Mutating a nanobody against a thioredoxin domain-containing protein

The starting design is a 118-residue nanobody that sits across helices and a strand of its target, a thioredoxin domain-containing protein from Pseudomonadota. Every structure and outcome here is a model prediction, not an experimental result.

Target sequence: MKTVNDASFQSDVIDASQRNPVVVCFAAEWSHPSQSAVASLEQMESSYAGRATFVTMDFDENQHTADRYGVSVMPGFVVFANSQPRDGWSGVYADTIREKLDQVIPRSSNTPSDAGDRPQRR

Starting design: QVQLQESGGGLVQAGGSLRLSCAASGYISSINLMGWYRQAPGKEREFVAAIDTRGDTDYADSVKGRFTISRDNAKNTVYLQMNSLKPEDTAVYYCAAWVFKGGFKEYWGQGTQVTVSS

Predicted complex (target, then binder):
């Protein structure tokens, strides 16, 4: 699972999300729940191969990006597709990490909550 | 809720300029990020530019050096200054806004047509 920083965010997250959704997990050394979330993502990465890319960002070293996307609670998640934010959430999901990912990552089909030029259907 | 209203689109000759505006209303203090996207006929919607609450900006490579995103906090309005326009810039331009704190929300305007003639 790749580590991303403020300097690489454009290429490794925004641009990369044009090919597949990119799930960004913010973690911190002082946050055991966020370290557990990273470990859980590493365990499930292969089951999302070809459907999503998982990356981590250190919260303390990447405050610019964290602030931009409203990340303040560890773990923090932001999902990108087609160069745009698609979802975000925070907090520990010990029983439900896969459930949350499956709600926001299409199973080889379109994102269910695309808000293009049509009225919102959420 | 946030409402977005675009304006400023139109027909312009290649090499010309346009300025798009996006006025935000409603619970605008919660907005974390605003940006512009565009969609040409038969193509996928693509990123153009974004600006955050600190005023930091990002641009697609195809518009860097030609387009400038800016904001006027007093008017709750984001602008896209488009210079040196090319026929390839012809598209419907959409304003977007995102709220991340307190739950993810995204808002889109209805779009404004930009047509660049050669």
């Amino acid at each position: 699972m790749k580590t991303v920083n403020d300097a690489s965010f454009q290429s490794d997250v925004i641009d990369a999300s044009q090919r597949n959704p990119v799930v960004v997990c913010f973690a911190a050394e002082w946050s055991h729940p966020s370290q557990s979330a990273v470990a859980s993502l590493e365990q499930m990465e292969s089951s999302y191969a070809g459907r999503a890319t998982f990356v981590t960002m250190d919260f303390d070293e990447n405050q610019h990006t964290a602030d931009r996307y409203g990340v303040s609670v560890m773990p923090g998640f932001v999902v990108f597709a087609n160069s745009q934010p698609r979802d975000g959430w925070s907090g520990v999901y010990a029983d439900t990490i896969r459930e949350k990912l499956d709600q926001v990552i299409p199973r080889s089909s379109n994102t269910p909550s695309d808000a293009g030029d049509r009225p919102q259907r959420r | 809720q946030v409402q977005l209203q675009e304006s400023g689109g139109g027909l312009v000759q290649a090499g010309g300029s346009l300025r798009l505006s996006c006025a935000a209303s409603g619970y605008i203090s919660s907005i974390n990020l605003m940006g512009w996207y565009r969609q040409a006929p038969g193509k996928e919607r693509e990123f153009v530019a974004a600006i955050d609450t600190r005023g930091d900006t990002d641009y697609a490579d195809s518009v860097k050096g030609r387009f400038t995103i800016s904001r006027d906090n007093a008017k709750n309005t984001v602008y896209l200054q488009m210079n040196s326009l090319k026929p390839e810039d012809t598209a419907v331009y959409y304003c977007a806004a995102w709220v991340f704190k307190g739950g993810f929300k995204e808002y889109w305007g209805q779009g404004t047509q930009v047509t660049v003639s050669s």

Numbering is sequential along each chain and follows no antibody scheme. The binder's Leu33 in CDR1 rests against target Arg68, which forms salt bridges with Asp52 and Asp58 of CDR2. Binder Arg54 pairs with target Asp67. In CDR3, Trp98, Phe100 and Phe104 together cover target Tyr69 and the strand from Pro85 to Asp87, while framework residues Tyr37, Phe47 and Trp108 meet target Ser83 and Gln84. Each candidate adds mutations to the best binder so far, called the template.

Candidate 1 is N32Y+F100I+F104E. Asn32 in CDR1 grazes target Arg68 and Gly70, Phe100 rests on target Tyr69 and Pro85, and Phe104 lies along target Pro85, Arg86 and Asp87. Introduce these mutations and the result is a steep decline in predicted binding. No reliable pose emerges, possibly because two aromatic surfaces are lost and a negative charge arrives near target Asp87.

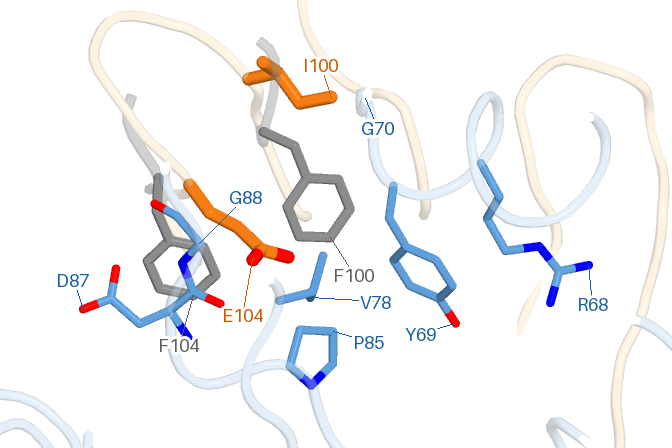
F104E and F100I laid onto the template's pose, with old side chains gray, new ones orange, and target residues including Tyr69, Pro85 and Asp87 blue. Here and below, any dashes link polar atoms that lie close in one sampled model; some don't hold up in repeat predictions, and the text doesn't count them.

Candidate 2, D52K+D58G+F104Y, replaces the aspartates paired with target Arg68 and adds a hydroxyl to the ring on the target strand. Given these changes, the model expects greatly diminished binding. It cannot place the binder with confidence. Trading acidic partners for a lysine plausibly repels the arginine, though the tyrosine may also contribute.

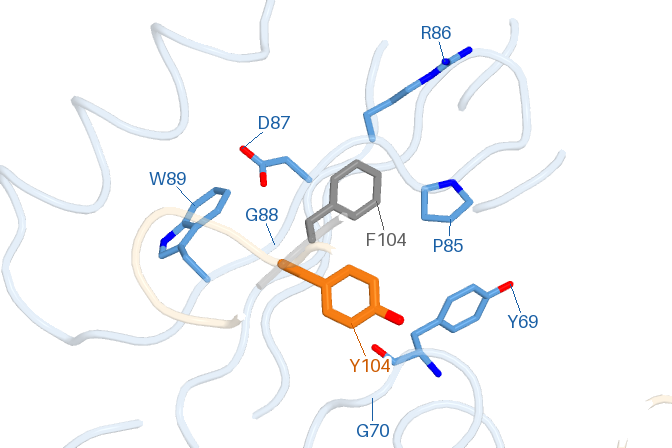
F104Y beside target Tyr69 and Pro85 through Trp89.

Candidate 3 is T57A+V99T. Thr57 in CDR2 only brushes target Arg68, and Val99 in CDR3 has no lasting contact. Predicted affinity after these mutations is essentially unchanged, and the template stays. Ala57 and Thr99 remain just as peripheral, which probably explains the tolerance.

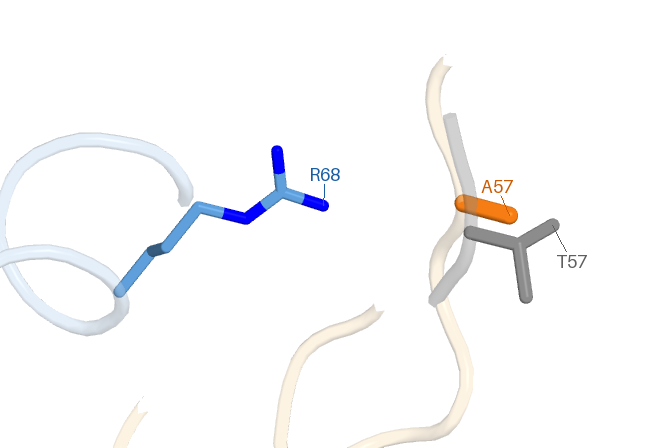
T57A beside target Arg68.

Candidate 4 is D58T+W98Y+V99T+E106D. Asp58 pairs with target Arg68, Trp98 covers target Pro85 and hydrogen-bonds to its backbone, Val99 is uninvolved, and Glu106 in CDR3 skims the strand. Introducing these mutations keeps predicted affinity about level, so they are not adopted. The pose shifts: Tyr98 stays on target Pro85 and bonds to Gln84, and binder Arg54 reaches target His64. These gains may offset the loss of the Asp58 salt bridge and of binder Tyr37's bond to target Ser83.

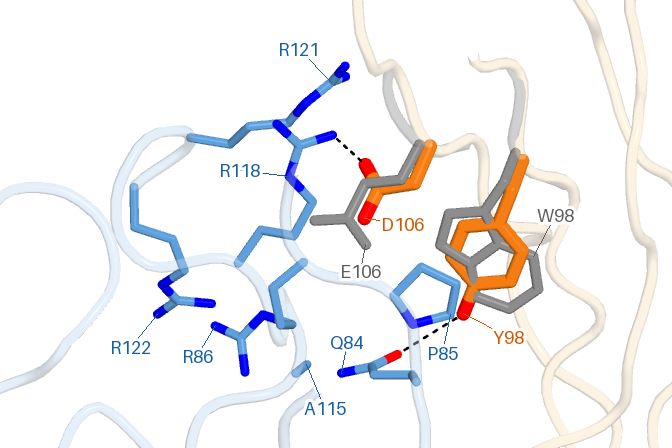
E106D and W98Y with target Gln84, Pro85, Arg86 and Arg121.

Candidate 5, F104N+Y107T, changes the ring lying on target Pro85 to Asp87 and a CDR3 tyrosine with no steady contact. The variant's modelled grip loosens sharply, and no dependable pose remains. Since only Phe104 touches the target in the template, its replacement by a small polar residue is the likelier cause.

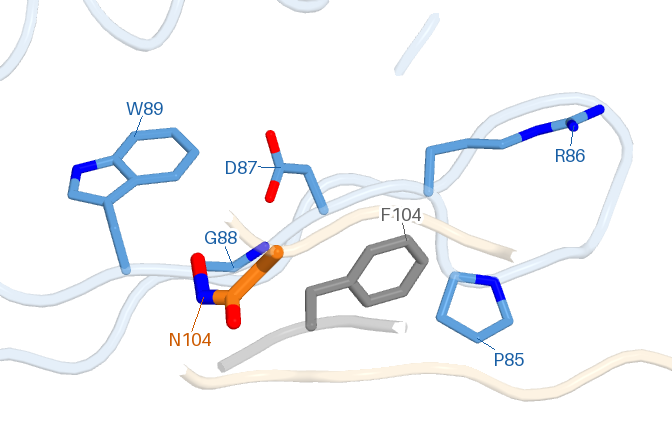
F104N with target Pro85 through Trp89.

Candidate 6 is D56T+T57A+D58T+W98F. Asp56 in CDR2 hydrogen-bonds to target His64, Thr57 and Asp58 respectively graze and pair with target Arg68, and Trp98 bonds to the backbone of target Pro85. Make these changes and predicted binding improves, giving a new template. Thr58 hydrogen-bonds to target Arg68, Thr56 leaves target His64, Phe98 still covers target Pro85, and Glu106 gains a bond to target Gln84. Ring packing apparently suffices at position 98, but no single mutation can be credited.

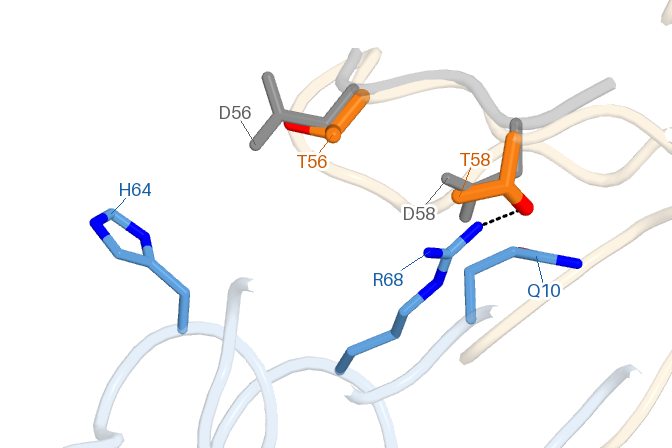
D56T and D58T with target Gln10, His64 and Arg68.

Candidate 7, F104P+K105M+E106L, alters a run of CDR3: Phe104 on the strand, Lys105 without a stable partner, and Glu106 bonded to target Gln84. The model expects much weaker binding. Pro104 meets target Asp87 and Gly88, Leu106 lies against target Gln84 and Pro85, and Phe100 slips off that proline. Losing the aromatic ring and constraining the backbone may rearrange the loop unfavorably.

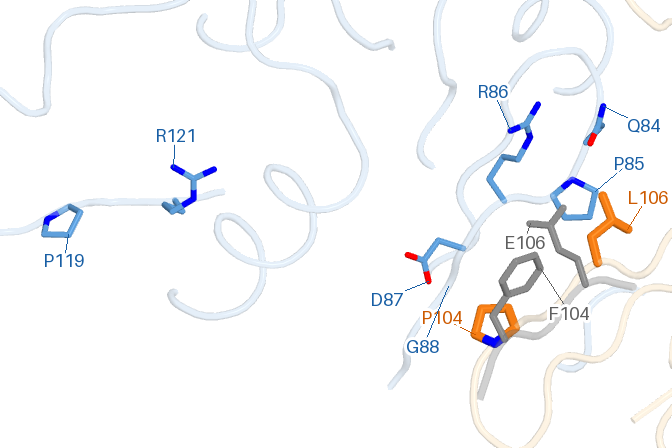
F104P and E106L with target Gln84 through Gly88.

Candidate 8, F104L+K105N, again changes the strand-covering phenylalanine and its noncontacting neighbor. Computed affinity afterward is greatly reduced, with no convincing placement. Leucine is also hydrophobic, so the strand may need a broad, flat ring, although an effect of Asn105 cannot be excluded.

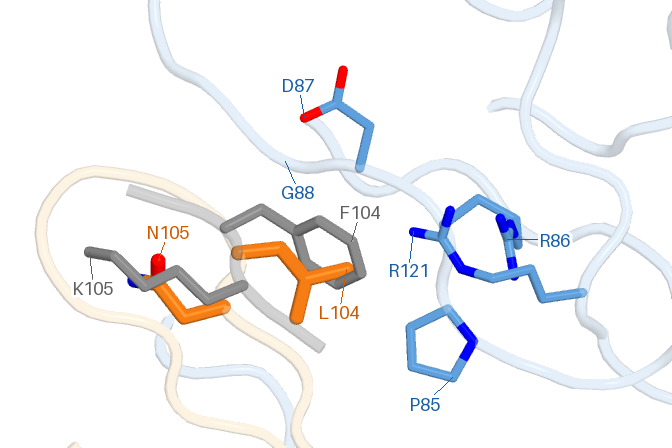
F104L and K105N with target Pro85 through Gly88 and Arg121.

Candidate 9 is L33A+R54Y+F104P. Leu33 leans on target Arg68, Arg54 pairs with target Asp67, and Phe104 covers the strand. Introducing the set lowers predicted affinity severely. The binder finds no settled pose, perhaps because every CDR gives up a contacting side chain at once.

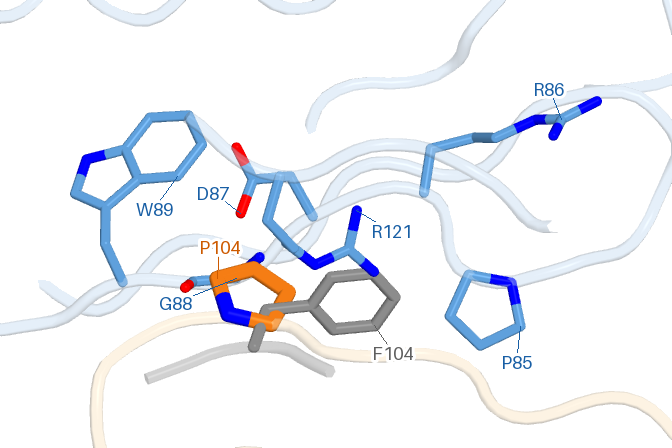
F104P laid onto the template's pose, with target Pro85 through Trp89.

Candidate 10 is T56S+T58D+F98Y+E106D. Thr56 brushes target Arg68 and Thr58 bonds to it, while Phe98 covers target Pro85 and Glu106 bonds to target Gln84. The predicted grip loosens greatly. The binder adopts a different pose, with Ser56, Asp58, Tyr98 and Asp106 on target Tyr93, Val92, Val73 and Ser72, respectively. All but Ser56 are tolerated in earlier designs, so the combination may be responsible; the contacts do not explain the move.

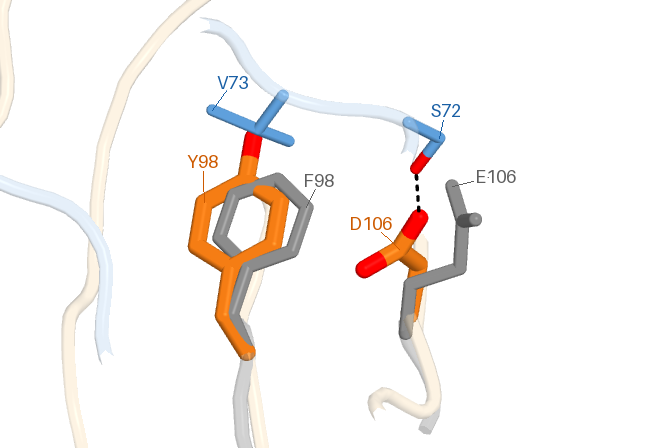
F98Y and E106D with target Ser72 and Val73, the template laid onto the candidate's pose.

Candidate 11 is M34T+E106D. Met34 in CDR1 has no persistent contact, and Glu106 hydrogen-bonds to target Gln84. Introduce the pair and the result is better predicted binding, so it becomes the template. Thr34 stays off the target and the shorter Asp106 hardly reaches target Gln84, leaving the gain unexplained by their contacts.

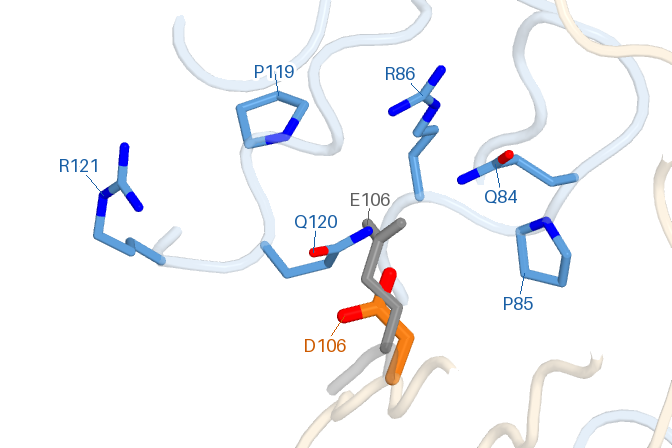
E106D with target Gln84, Pro85, Arg86 and Arg121.

Candidate 12 is L33N+T56P+T58S+F100L. In the current template, Leu33 contacts target Arg68 and Tyr69, Thr58 and the Thr56 backbone bond to that arginine, and Phe100 spans target Tyr69 and Pro85. Given these mutations, expected binding is far poorer. The pose shifts, with Asn33 bonding to the backbone of target Asp67 and Arg68, Pro56 meeting target His64, and Leu100 moving toward target Gly70 and Trp89. The new contacts seemingly cannot replace the hydrophobic cover on target Tyr69 and Pro85.

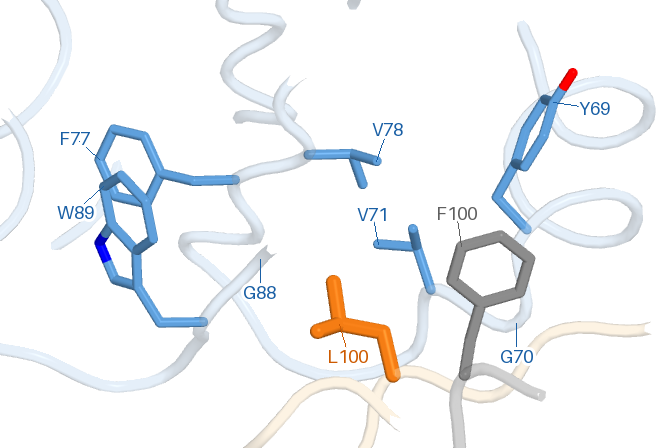
F100L with target Tyr69, Gly70, Val71, Gly88 and Trp89.

Candidate 13, A50Q+R54Y+T56Q, lies within CDR2. Ala50 grazes target Arg68, the Thr56 backbone bonds to it, and Arg54 engages target His64 and Asp67. Predicted affinity after the change is much reduced. Tyr54 offers target Asp67 a hydrogen bond in place of a salt bridge, positions 56 and 58 lose their bonds to target Arg68, and Phe47 leaves target Ile14. Lost charge pairing and added bulk are both plausible causes.

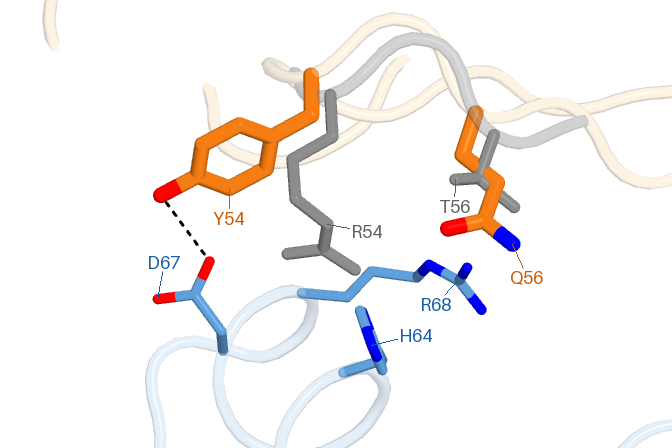
R54Y and T56Q with target His64, Asp67 and Arg68.

Candidate 14 is T56I+Y59D+F100L. Thr56 bonds through its backbone to target Arg68, Tyr59 in CDR2 skims target Gln10, and Phe100 bridges target Tyr69 and Pro85. These mutations lower computed affinity substantially. Ile56 keeps the backbone bond, but Leu100 reaches only target Tyr69, and Arg54 no longer rests on target His64. Both Leu100 variants miss target Pro85, suggesting that leucine is too small, though neither isolates it.

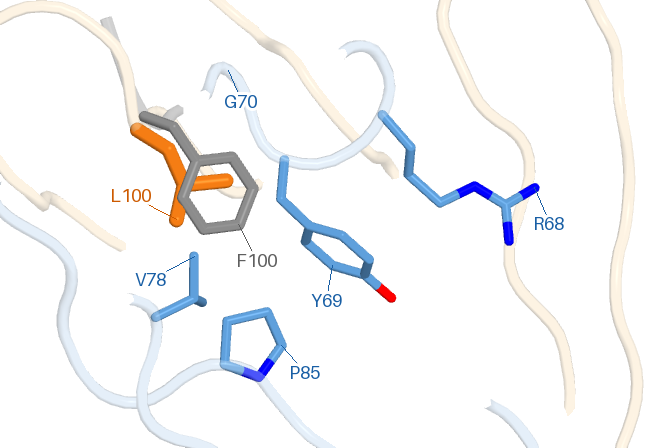
F100L with target Tyr69, Gly70, Val78 and Pro85.

Candidate 15 is N32D+T53R+V99T. Asn32 lightly touches target Arg68 and Gly70, while Thr53 in CDR2 and Val99 make no regular contact. The modelled grip tightens, and this candidate becomes the template. The new residues remain peripheral; elsewhere, the Phe47 backbone gains a bond to target Ser83 and Arg54 stops packing against target His64. Asp32 might attract target Arg68 from a distance, but the contacts offer no clear explanation.

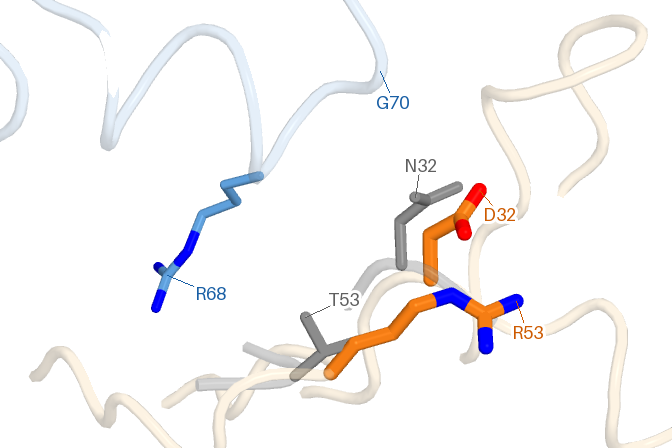
N32D and T53R with target Arg68 and Gly70.

Candidate 16 is L33F+Y59L+F104M+D106A. Leu33 sits on target Arg68 and Tyr69 and Phe104 on the strand, while Tyr59 and Asp106 graze target Gln10 and Gln84, respectively. Make these mutations and predicted binding falls steeply, leaving no trustworthy pose. Flexible methionine may substitute poorly for a ring, and Phe33 may crowd the target helix.

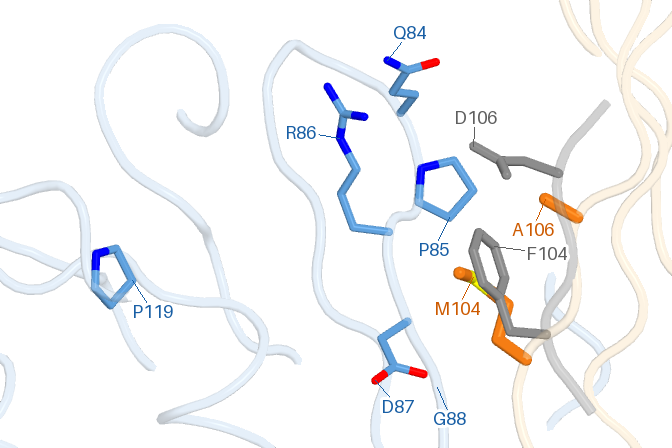
F104M and D106A with target Gln84 through Gly88.

Candidate 17, D32Y+F104Y, changes the aspartate at the edge of target Arg68 and the ring on target Pro85 to Asp87. The model expects greatly diminished binding and yields no firm pose. Together with candidate 2, this suggests that even an added hydroxyl is unwelcome at position 104. However, Tyr32 also appears in candidate 1 and could share the blame.

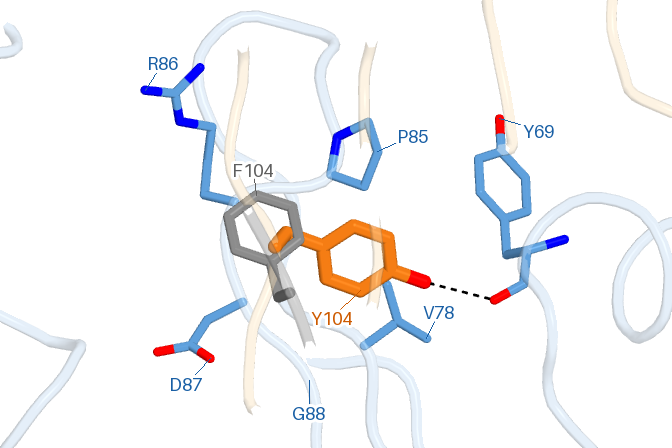
F104Y with target Tyr69, Val78 and Pro85 through Gly88.

Candidate 18 is L33R+A57V+F104Q. Leu33 contacts target Arg68 and Tyr69, Ala57 brushes that arginine, and Phe104 lines the strand. Predicted affinity afterward is far lower, and the placement is uncertain. Arg33 probably brings like charges together, while Gln104 removes aromatic packing.

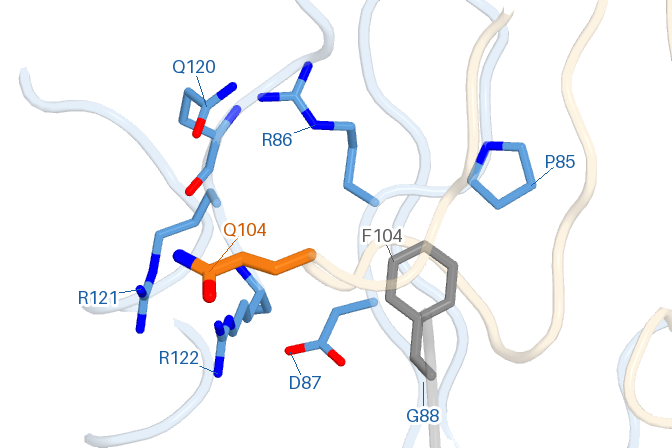
F104Q laid onto the template's pose, with target Pro85 through Gly88 and Arg121.

The best design is candidate 15, which carries N32D+M34T+T53R+D56T+T57A+D58T+W98F+V99T+E106D relative to the start. Its predicted binding is far better than the starting design's, and its interface is modelled with confidence.

Final design: QVQLQESGGGLVQAGGSLRLSCAASGYISSIDLTGWYRQAPGKEREFVAAIDRRGTATYADSVKGRFTISRDNAKNTVYLQMNSLKPEDTAVYYCAAFTFKGGFKDYWGQGTQVTVSS

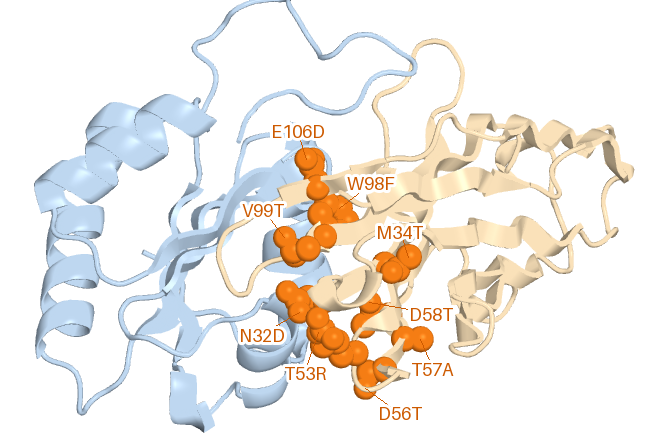
The whole final complex, with the target pale blue, the binder pale orange, and side chains that differ from the start as orange spheres.

The predictions favor a binder that lays aromatic rings around target Pro85: Phe98 on the proline, Phe100 bridging to target Tyr69, and Phe104 extending along target Arg86 and Asp87. Position 98 can accept other aromatics. Every candidate replacing Phe100 or Phe104 fares far worse, although each also carries other mutations. Framework Tyr37, Phe47 and Trp108 continue this aromatic surface over target Gln10, Ile14, Ser83 and Gln84.

Around target Arg68, the predictions favor a medium-sized hydrophobic residue at binder position 33, an acid at 52, and hydrogen bonds from Thr58 and the Thr56 backbone, with a positive Arg54 facing target Asp67. They disfavor positive charge at 33 or 52, loss of the Arg54 salt bridge, and smaller or more polar replacements for Phe100 and Phe104. Peripheral positions such as 34, 53, 57 and 99 offer more room for change.